The target is a bacterial BFN domain-containing protein: MVLVELSKIIIDEKRQDQIIVLKEKNGDRQFPIIIGFLEASSIKMKLSGIEVPRPMTHDLLIAVIEGLGAKIDKLIIDKLVDNTFHAKLELALENGNVRRIDCRPSDGVAMVVRSKAEIYVEEEVLKKTAFLKQ

The starting binder is a nanobody: QWQLVESGGGLVQAGGSLRLSCTASGFRVSRNISGWYRQTAGNEREWVAFIYFNGDTDYADSVKGRFTISRDNAKNTVYLQMNSLKPEDTAVYYCATLRLPPRPNGAPPEYWGQGTPVTVSS

Modelled complex:
Amino acid sequence: MVLVELSKIIIDEKRQDQIIVLKEKNGDRQFPIIIGFLEASSIKMKLSGIEVPRPMTHDLLIAVIEGLGAKIDKLIIDKLVDNTFHAKLELALENGNVRRIDCRPSDGVAMVVRSKAEIYVEEEVLKKTAFLKQ
Amino acid sequence: QWQLVESGGGLVQAGGSLRLSCTASGFRVSRNISGWYRQTAGNEREWVAFIYFNGDTDYADSVKGRFTISRDNAKNTVYLQMNSLKPEDTAVYYCATLRLPPRPNGAPPEYWGQGTPVTVSS
Repeated sequence: MVLVELSKIIIDEKRQDQIIVLKEKNGDRQFPIIIGFLEASSIKMKLSGIEVPRPMTHDLLIAVIEGLGAKIDKLIIDKLVDNTFHAKLELALENGNVRRIDCRPSDGVAMVVRSKAEIYVEEEVLKKTAFLKQ
Repeated sequence: QWQLVESGGGLVQAGGSLRLSCTASGFRVSRNISGWYRQTAGNEREWVAFIYFNGDTDYADSVKGRFTISRDNAKNTVYLQMNSLKPEDTAVYYCATLRLPPRPNGAPPEYWGQGTPVTVSS
């Protein structure tokens, strides 16, 4: 697994399709993921420090996870299938066990920016999609 | 069919400038991610610069401050202005476009031009 970070979020309010760019933290490889406007807006609002008067969907998901005694350990972008990225949200349970929950990368990143968990990408995925190759 | 046609390559002395052009047909550059890669003999293609649909730009560290990517939406054309050229900038320059389908959580399909050679002499 390769540690990556959110490098850029590209939003155009006139479009349904938005972009996030993930970049290798200790390297030069980066790749884009197409995401929906609602997920992009959710990520952008959190990163911009905008306070909302009521919890939005991703805020509620964090509260549910924490209310059940679990923590978000990491997001893993683990597959590219039919040109679609798959991810797992890895949770640490209160008993010390680990659970991996299938999710879209768009939702996973929205959760991670709220919980400050790390993002990982499987090497095979990064090799298929990276802009830069070393 | 979708095509990208590069032009503007050639021979230039170190310290000089060159502007590359990439004209698209079959799709709009303003609705996609467009950019440039380059390749030297015996090496893999190296990313140089992108321009995103919202006008944001991104550059490889090796060219920051010297190269500027831009576009003209009316001409459906992307430009790479290369200033303060060095012999190590010698390469074949390829235009690329990452097409943005309305498909969440996908990787954009890539389209490539044929390449335009740039030689920077000392």

The site spans target strands and neighboring loops and helices. The binder's CDR2 covers target Ile10 and Ile19, its CDR3 runs past target Ile34 and Phe85, and its framework meets target Phe131. Numbering is sequential along each chain, without an antibody scheme. Every structure here is modeled, and every binding verdict is a prediction drawn from it rather than a measurement.

## Trial 1: F53V

Valine replaces binder Phe53, which rests against target Ile10, Asp12, Arg15, Gln18 and Ile19. The variant is predicted to bind far worse and is dropped. No reliable pose emerges, so blaming the lost ring contacts is only an inference.

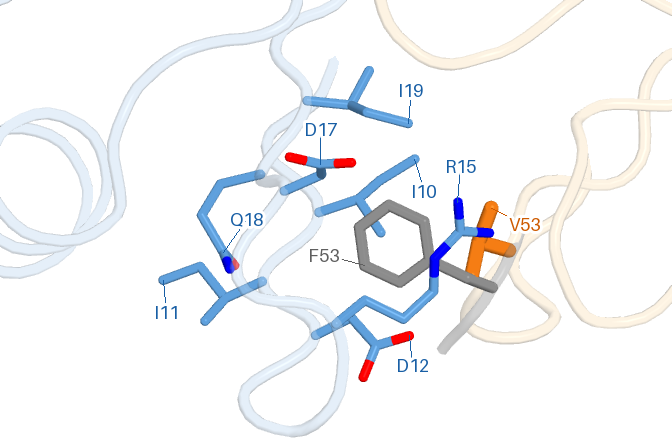
F53V near target Ile10, Arg15 and Ile19, with the old side chain gray, the new one orange and target residues blue. Here and below, any dashes link polar atoms that lie close in one sampled model; some don't hold up in repeat predictions, and the text doesn't count them.

## Trial 2: E110P

Binder Glu110, in CDR3, has no stable target contact and becomes proline. This comes out ahead in the prediction and becomes the working design. Pro110 finds no steady partner either, and binder Tyr37 stops packing against target Phe131. The contacts do not explain the gain, though proline may stiffen the loop.

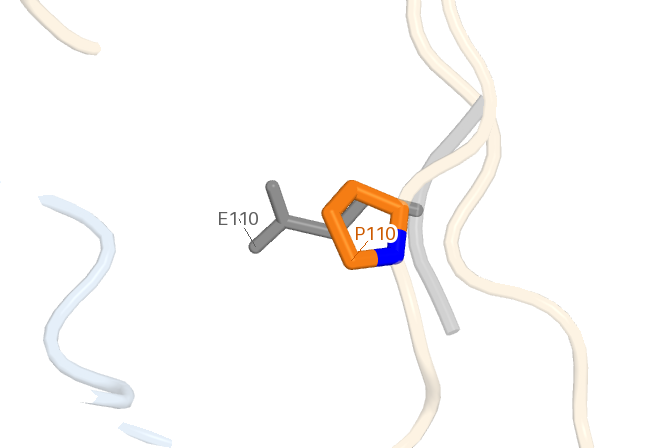
E110P, with no target residue near enough to draw.

## Trial 3: R103K

Lysine replaces binder Arg103, which now only grazes target Ile34, Asp82 and Thr84. Predicted binding is essentially unchanged, and arginine stays. Lys103 forms a salt bridge with target Asp82 and hydrogen-bonds to its backbone, gains perhaps offset by the cost of shedding water.

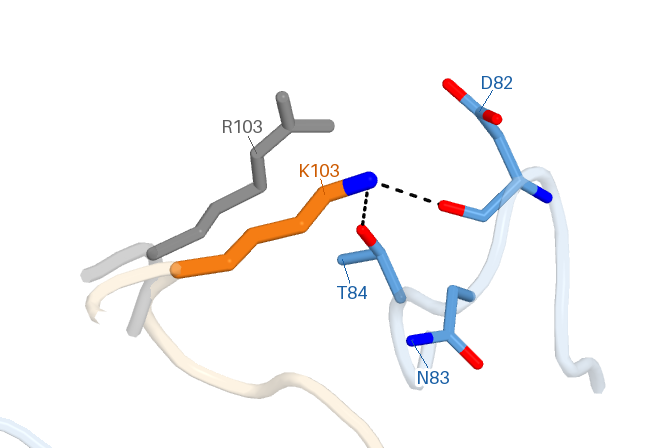
R103K beside target Asp82, Asn83 and Thr84.

## Trial 4: R31Y

Binder Arg31, whose backbone hydrogen-bonds to target Arg15 from CDR1, becomes tyrosine. The mutation is predicted to be tolerated without benefit and is not kept. Tyr31 makes the same bond, probably because it needs only the main chain.

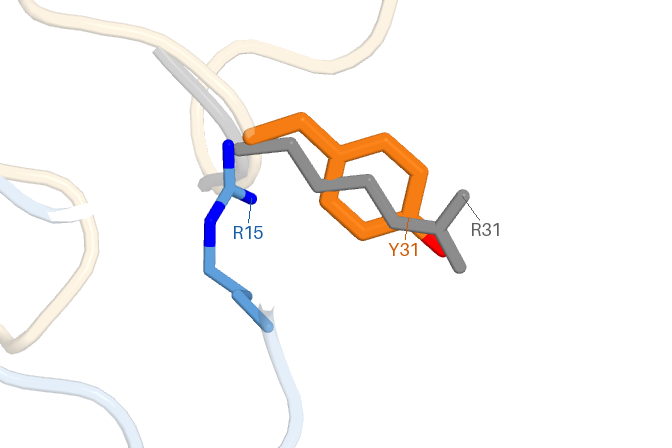
R31Y beside target Arg15.

## Trial 5: L100I

Isoleucine replaces binder Leu100, which lies against target Ile19 and Ile34. The calculation favors it, and it joins the working design. Ile100 touches target Asp17 and Ile34, binder Tyr37 regains its packing and hydrogen bond with target Phe131, and binder Phe53 regains target Gln18. Branching nearer the backbone may seat the whole binder better.

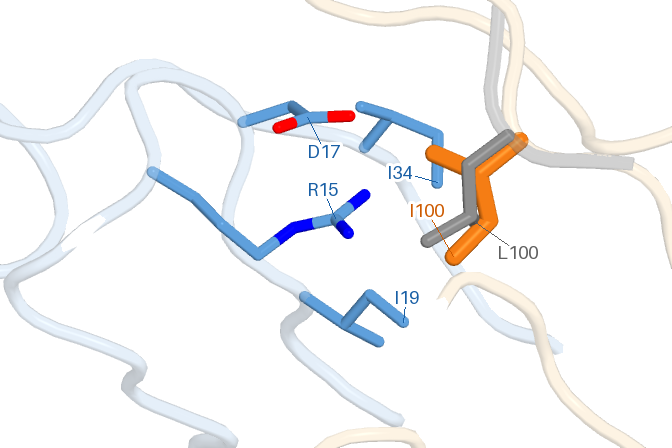
L100I among target Asp17, Ile19 and Ile34.

## Trial 6: F53Y and N105I

Binder Phe53, on the target's Ile10 patch, becomes tyrosine, and binder Asn105 becomes isoleucine. This CDR3 asparagine pairs its backbone with target Ile34 and Phe85, leans on target Arg104 and Pro105, and hydrogen-bonds to target Ser106. The pair comes out far behind in the prediction.

The pose shifts. Tyr53 bonds to the backbone of target Asp17 but loses Asp12 and Gln18, while Ile105 touches only target Ile35. The lost polar network is a plausible cause, although neither mutation is tested alone.

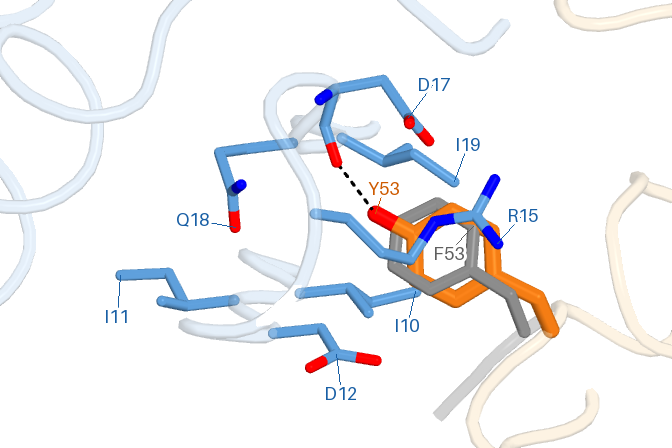
F53Y among target Ile10, Arg15, Asp17 and Ile19.

## Trial 7: F53W

Tryptophan takes the place of binder Phe53 between target Ile10 and Ile19. It is predicted to bind worse. Trp53 keeps target Ile10, Arg15 and Ile19 but loses Asp12 and Gln18, suggesting that the larger ring fits less neatly.

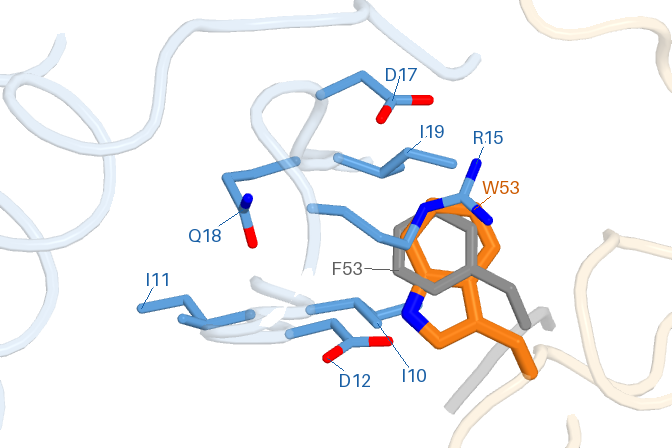
F53W near target Ile10, Asp12, Gln18 and Ile19.

## Trial 8: D58E and P108Y

Binder Asp58, against target Lys8, becomes glutamate, and binder Pro108, against target Pro32 and Ile34, becomes tyrosine. The calculation strongly disfavors the pair. Glu58 merely brushes target Lys8 and Gln30, and Tyr108 has no lasting contact. Lost packing at either position could be responsible.

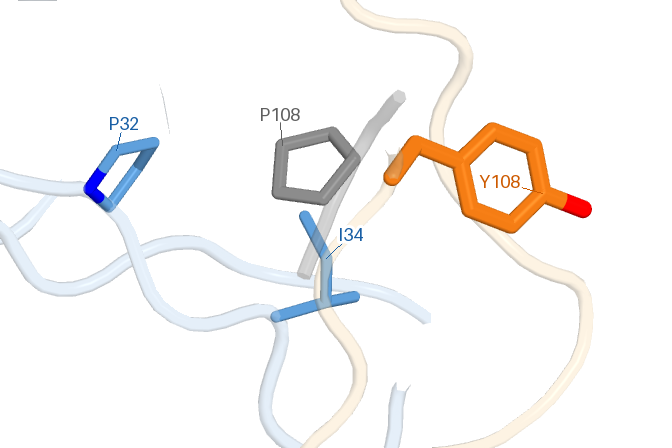
P108Y beside target Pro32 and Ile34.

## Trial 9: F53D

Aspartate replaces binder Phe53, whose neighbors include target Asp12 and Arg15 as well as the two isoleucines. The mutation is predicted to be severely damaging. Asp53 forms a salt bridge with target Arg15 but sits near the like-charged Asp12. The ion pair apparently cannot repay that repulsion and the lost nonpolar packing.

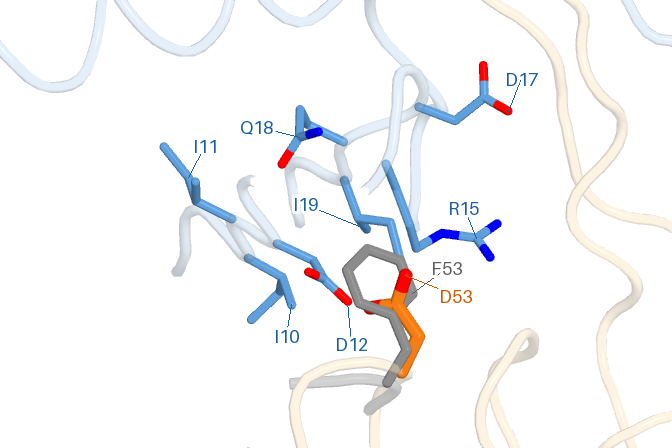
F53D near target Ile10, Asp12 and Arg15.

## Trial 10: N54D

Binder Asn54, touching target Ile10, becomes aspartate. The variant falls behind in the prediction. Asp54 keeps that contact, but binder Phe53, Asp56 and Ala107 lose target Gln18, Ile10 and Leu80, respectively, even as Asp56 gains a salt bridge to target Lys8. A charge may be unwelcome beside the nonpolar isoleucine.

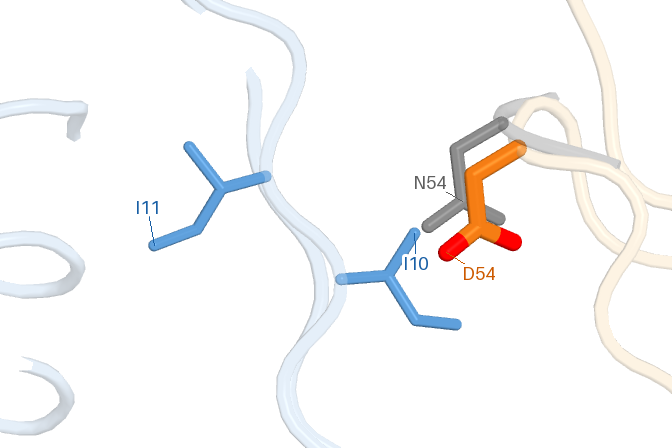
N54D beside target Ile10 and Ile11.

## Trial 11: F53G and N105Q

Glycine removes binder Phe53's ring from the target's Ile10 patch, and glutamine lengthens binder Asn105 beside target Ser106. Together they are predicted to bind worse. Gly53 only skims target Asp12, whereas Gln105 preserves the network and adds a hydrogen bond to target Glu39. The missing ring is the likelier cause, but this pairing cannot establish that, or why the setback is milder than with valine.

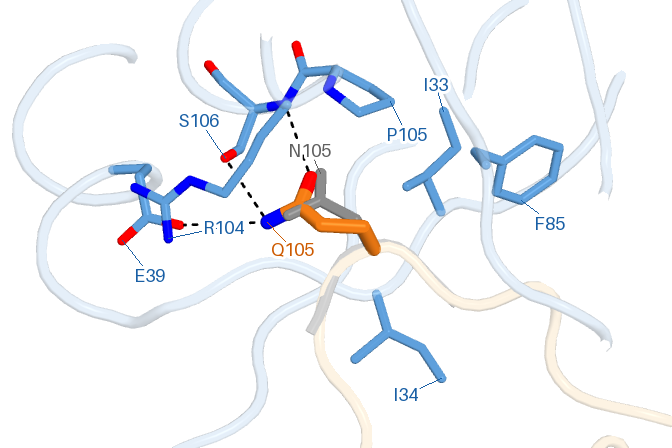
N105Q among target Ile34, Glu39, Phe85 and Ser106.

## Trial 12: I33Y, Y52F and A107I

Binder Ile33 touches target Ile19, and binder Tyr52 covers target Lys8, Ile10 and Val21. Binder Ala107 nestles against target Leu80 and Phe85, its backbone bonded to Asn83. Changing all three is strongly disfavored by the calculation. With no trustworthy pose, crowding by Tyr33 or Ile107 remains a guess.

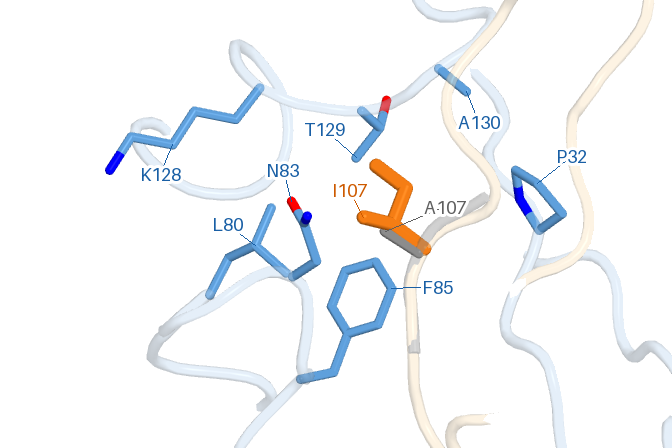
A107I near target Leu80, Asn83 and Phe85.

## Trial 13: L98M

Methionine replaces binder Leu98, which scarcely reaches target Pro32. The variant is predicted to bind far worse. Met98 makes no steady contact, binder Tyr37 loses its hydrogen bond to target Phe131, and binder Phe53 and Ala107 lose target Gln18 and Leu80. Binder Asp58 gains a salt bridge to target Lys8. Such scattered changes suggest that leucine supports the shape of CDR3.

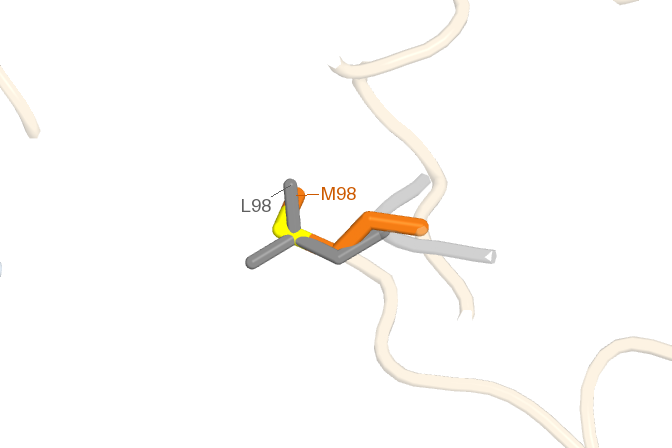
L98M, with the old binder laid onto the new pose and no target residue near enough to draw.

## Trial 14: P104R and G106A

Binder Pro104, lightly touching target Ile34 and Thr84, becomes arginine. Binder Gly106, paired backbone to backbone with target Ile34, becomes alanine. The combination is predicted to be advantageous, and both enter the working design.

Binder Arg104 rests on target Gly36 and Ala106 keeps the backbone bond, although binder Trp47 loses target Leu132. Either the new packing or altered loop flexibility could explain the gain.

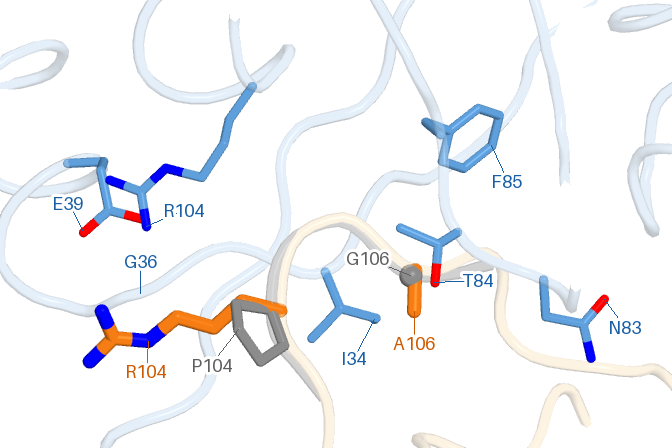
G106A and P104R near target Ile34, Gly36 and Thr84.

## Trial 15: R31D, N105D and P109E

Three binder residues turn acidic: Arg31, near the like-charged target Arg15; Asn105, against target Arg104; and Pro109, grazing target Asn83. The variant comes out ahead in the prediction, and all three are carried forward.

Binder Asp31 and Asp105 retain their hydrogen bonds and add salt bridges to target Arg15 and Arg104, respectively, while Glu109 remains peripheral. Binder Trp47 and Pro110 gain packing on target Lys133 and Phe131, and some packing on target Lys8 and Pro32 disappears. Charge complementarity is the likely benefit, though no single mutation can be credited.

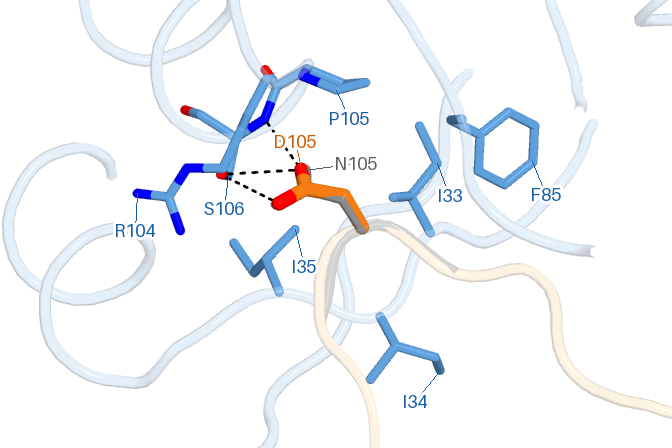
N105D among target Ile34, Phe85, Arg104 and Ser106.

## Trial 16: D56E

Glutamate replaces binder Asp56, just within reach of target Ile10. The prediction is about level, so aspartate stays. Glu56 lies more fully against that isoleucine, but the extra contact seems to be worth little.

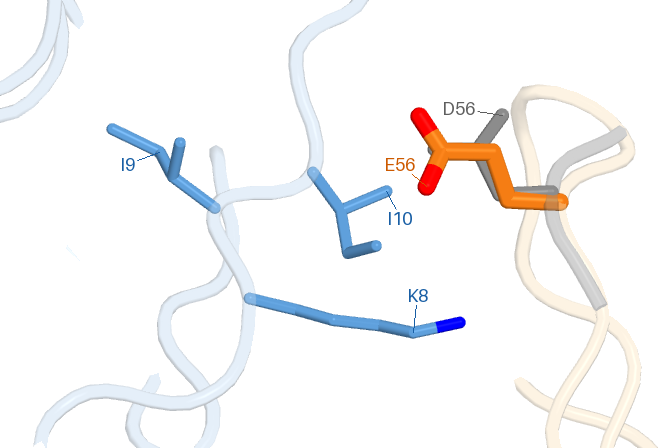
D56E beside target Lys8, Ile9 and Ile10.

## Trial 17: Y52L, F53L and D105V

Leucines replace binder Tyr52 and Phe53, both on target Ile10, and valine replaces binder Asp105, bonded to target Arg104 and Ser106. The set is predicted to be very damaging.

Leu52 reaches target Lys8, Ile10 and Val21, but Leu53 retains only Ile19. Val105 keeps the backbone pairing while losing the salt bridge and the bonds to target Ser106. Binder Asp31 and Asn54 also lose hydrogen bonds. Several of these losses probably contribute.

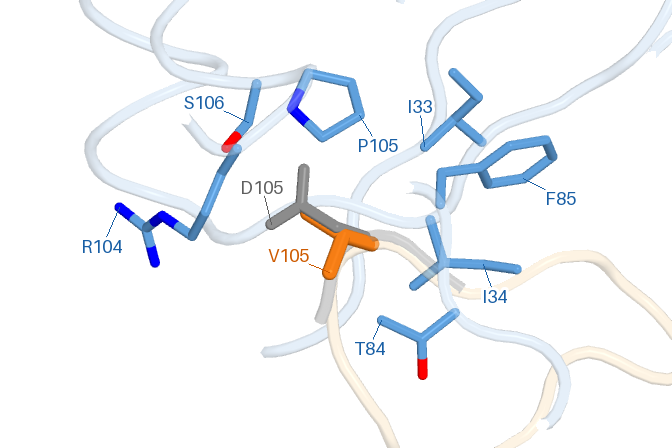
D105V near target Phe85, Arg104 and Ser106.

## The final design

The best design carries R31D, L100I, P104R, N105D, G106A, P109E and E110P. It has a confidently modeled interface and is predicted to bind far better than the start.

Its sequence is: QWQLVESGGGLVQAGGSLRLSCTASGFRVSDNISGWYRQTAGNEREWVAFIYFNGDTDYADSVKGRFTISRDNAKNTVYLQMNSLKPEDTAVYYCATLRIPPRRDAAPEPYWGQGTPVTVSS

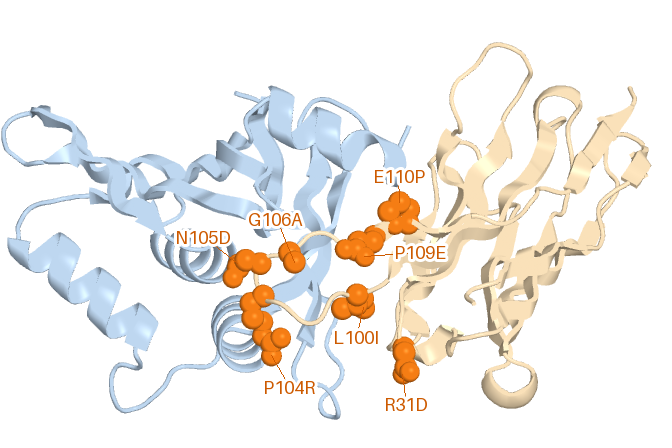
The final complex, with the target pale blue, the binder pale orange and the changed side chains as orange spheres.

## What the predictions favor

In CDR2, the predictions favor phenylalanine at binder position 53, spread across target Ile10 and Ile19, with neutral Asn54 beside it. In CDR3, they favor Ile100 against target Ile34, and binder residues 105 to 107 pairing their backbone with target Ile34, Asn83 and Phe85. A polar side chain at binder 105 keeps the bonds to target Ser106. Binder Tyr37, Trp47 and Phe50 cover target Phe131 to Lys133.

Acids at binder 31 and 105, facing target arginines, are favored as a group with Glu109. Binder Arg104 and Ala106 are favored as a pair, and Pro110 on its own.

The calculation argues against replacing binder Phe53, putting aspartate at 54, or exchanging Leu98 for methionine despite its scant contact. With less certainty, because they come in combinations, it also disfavors branched nonpolar residues at binder 105 and added bulk at 33, 107 or 108.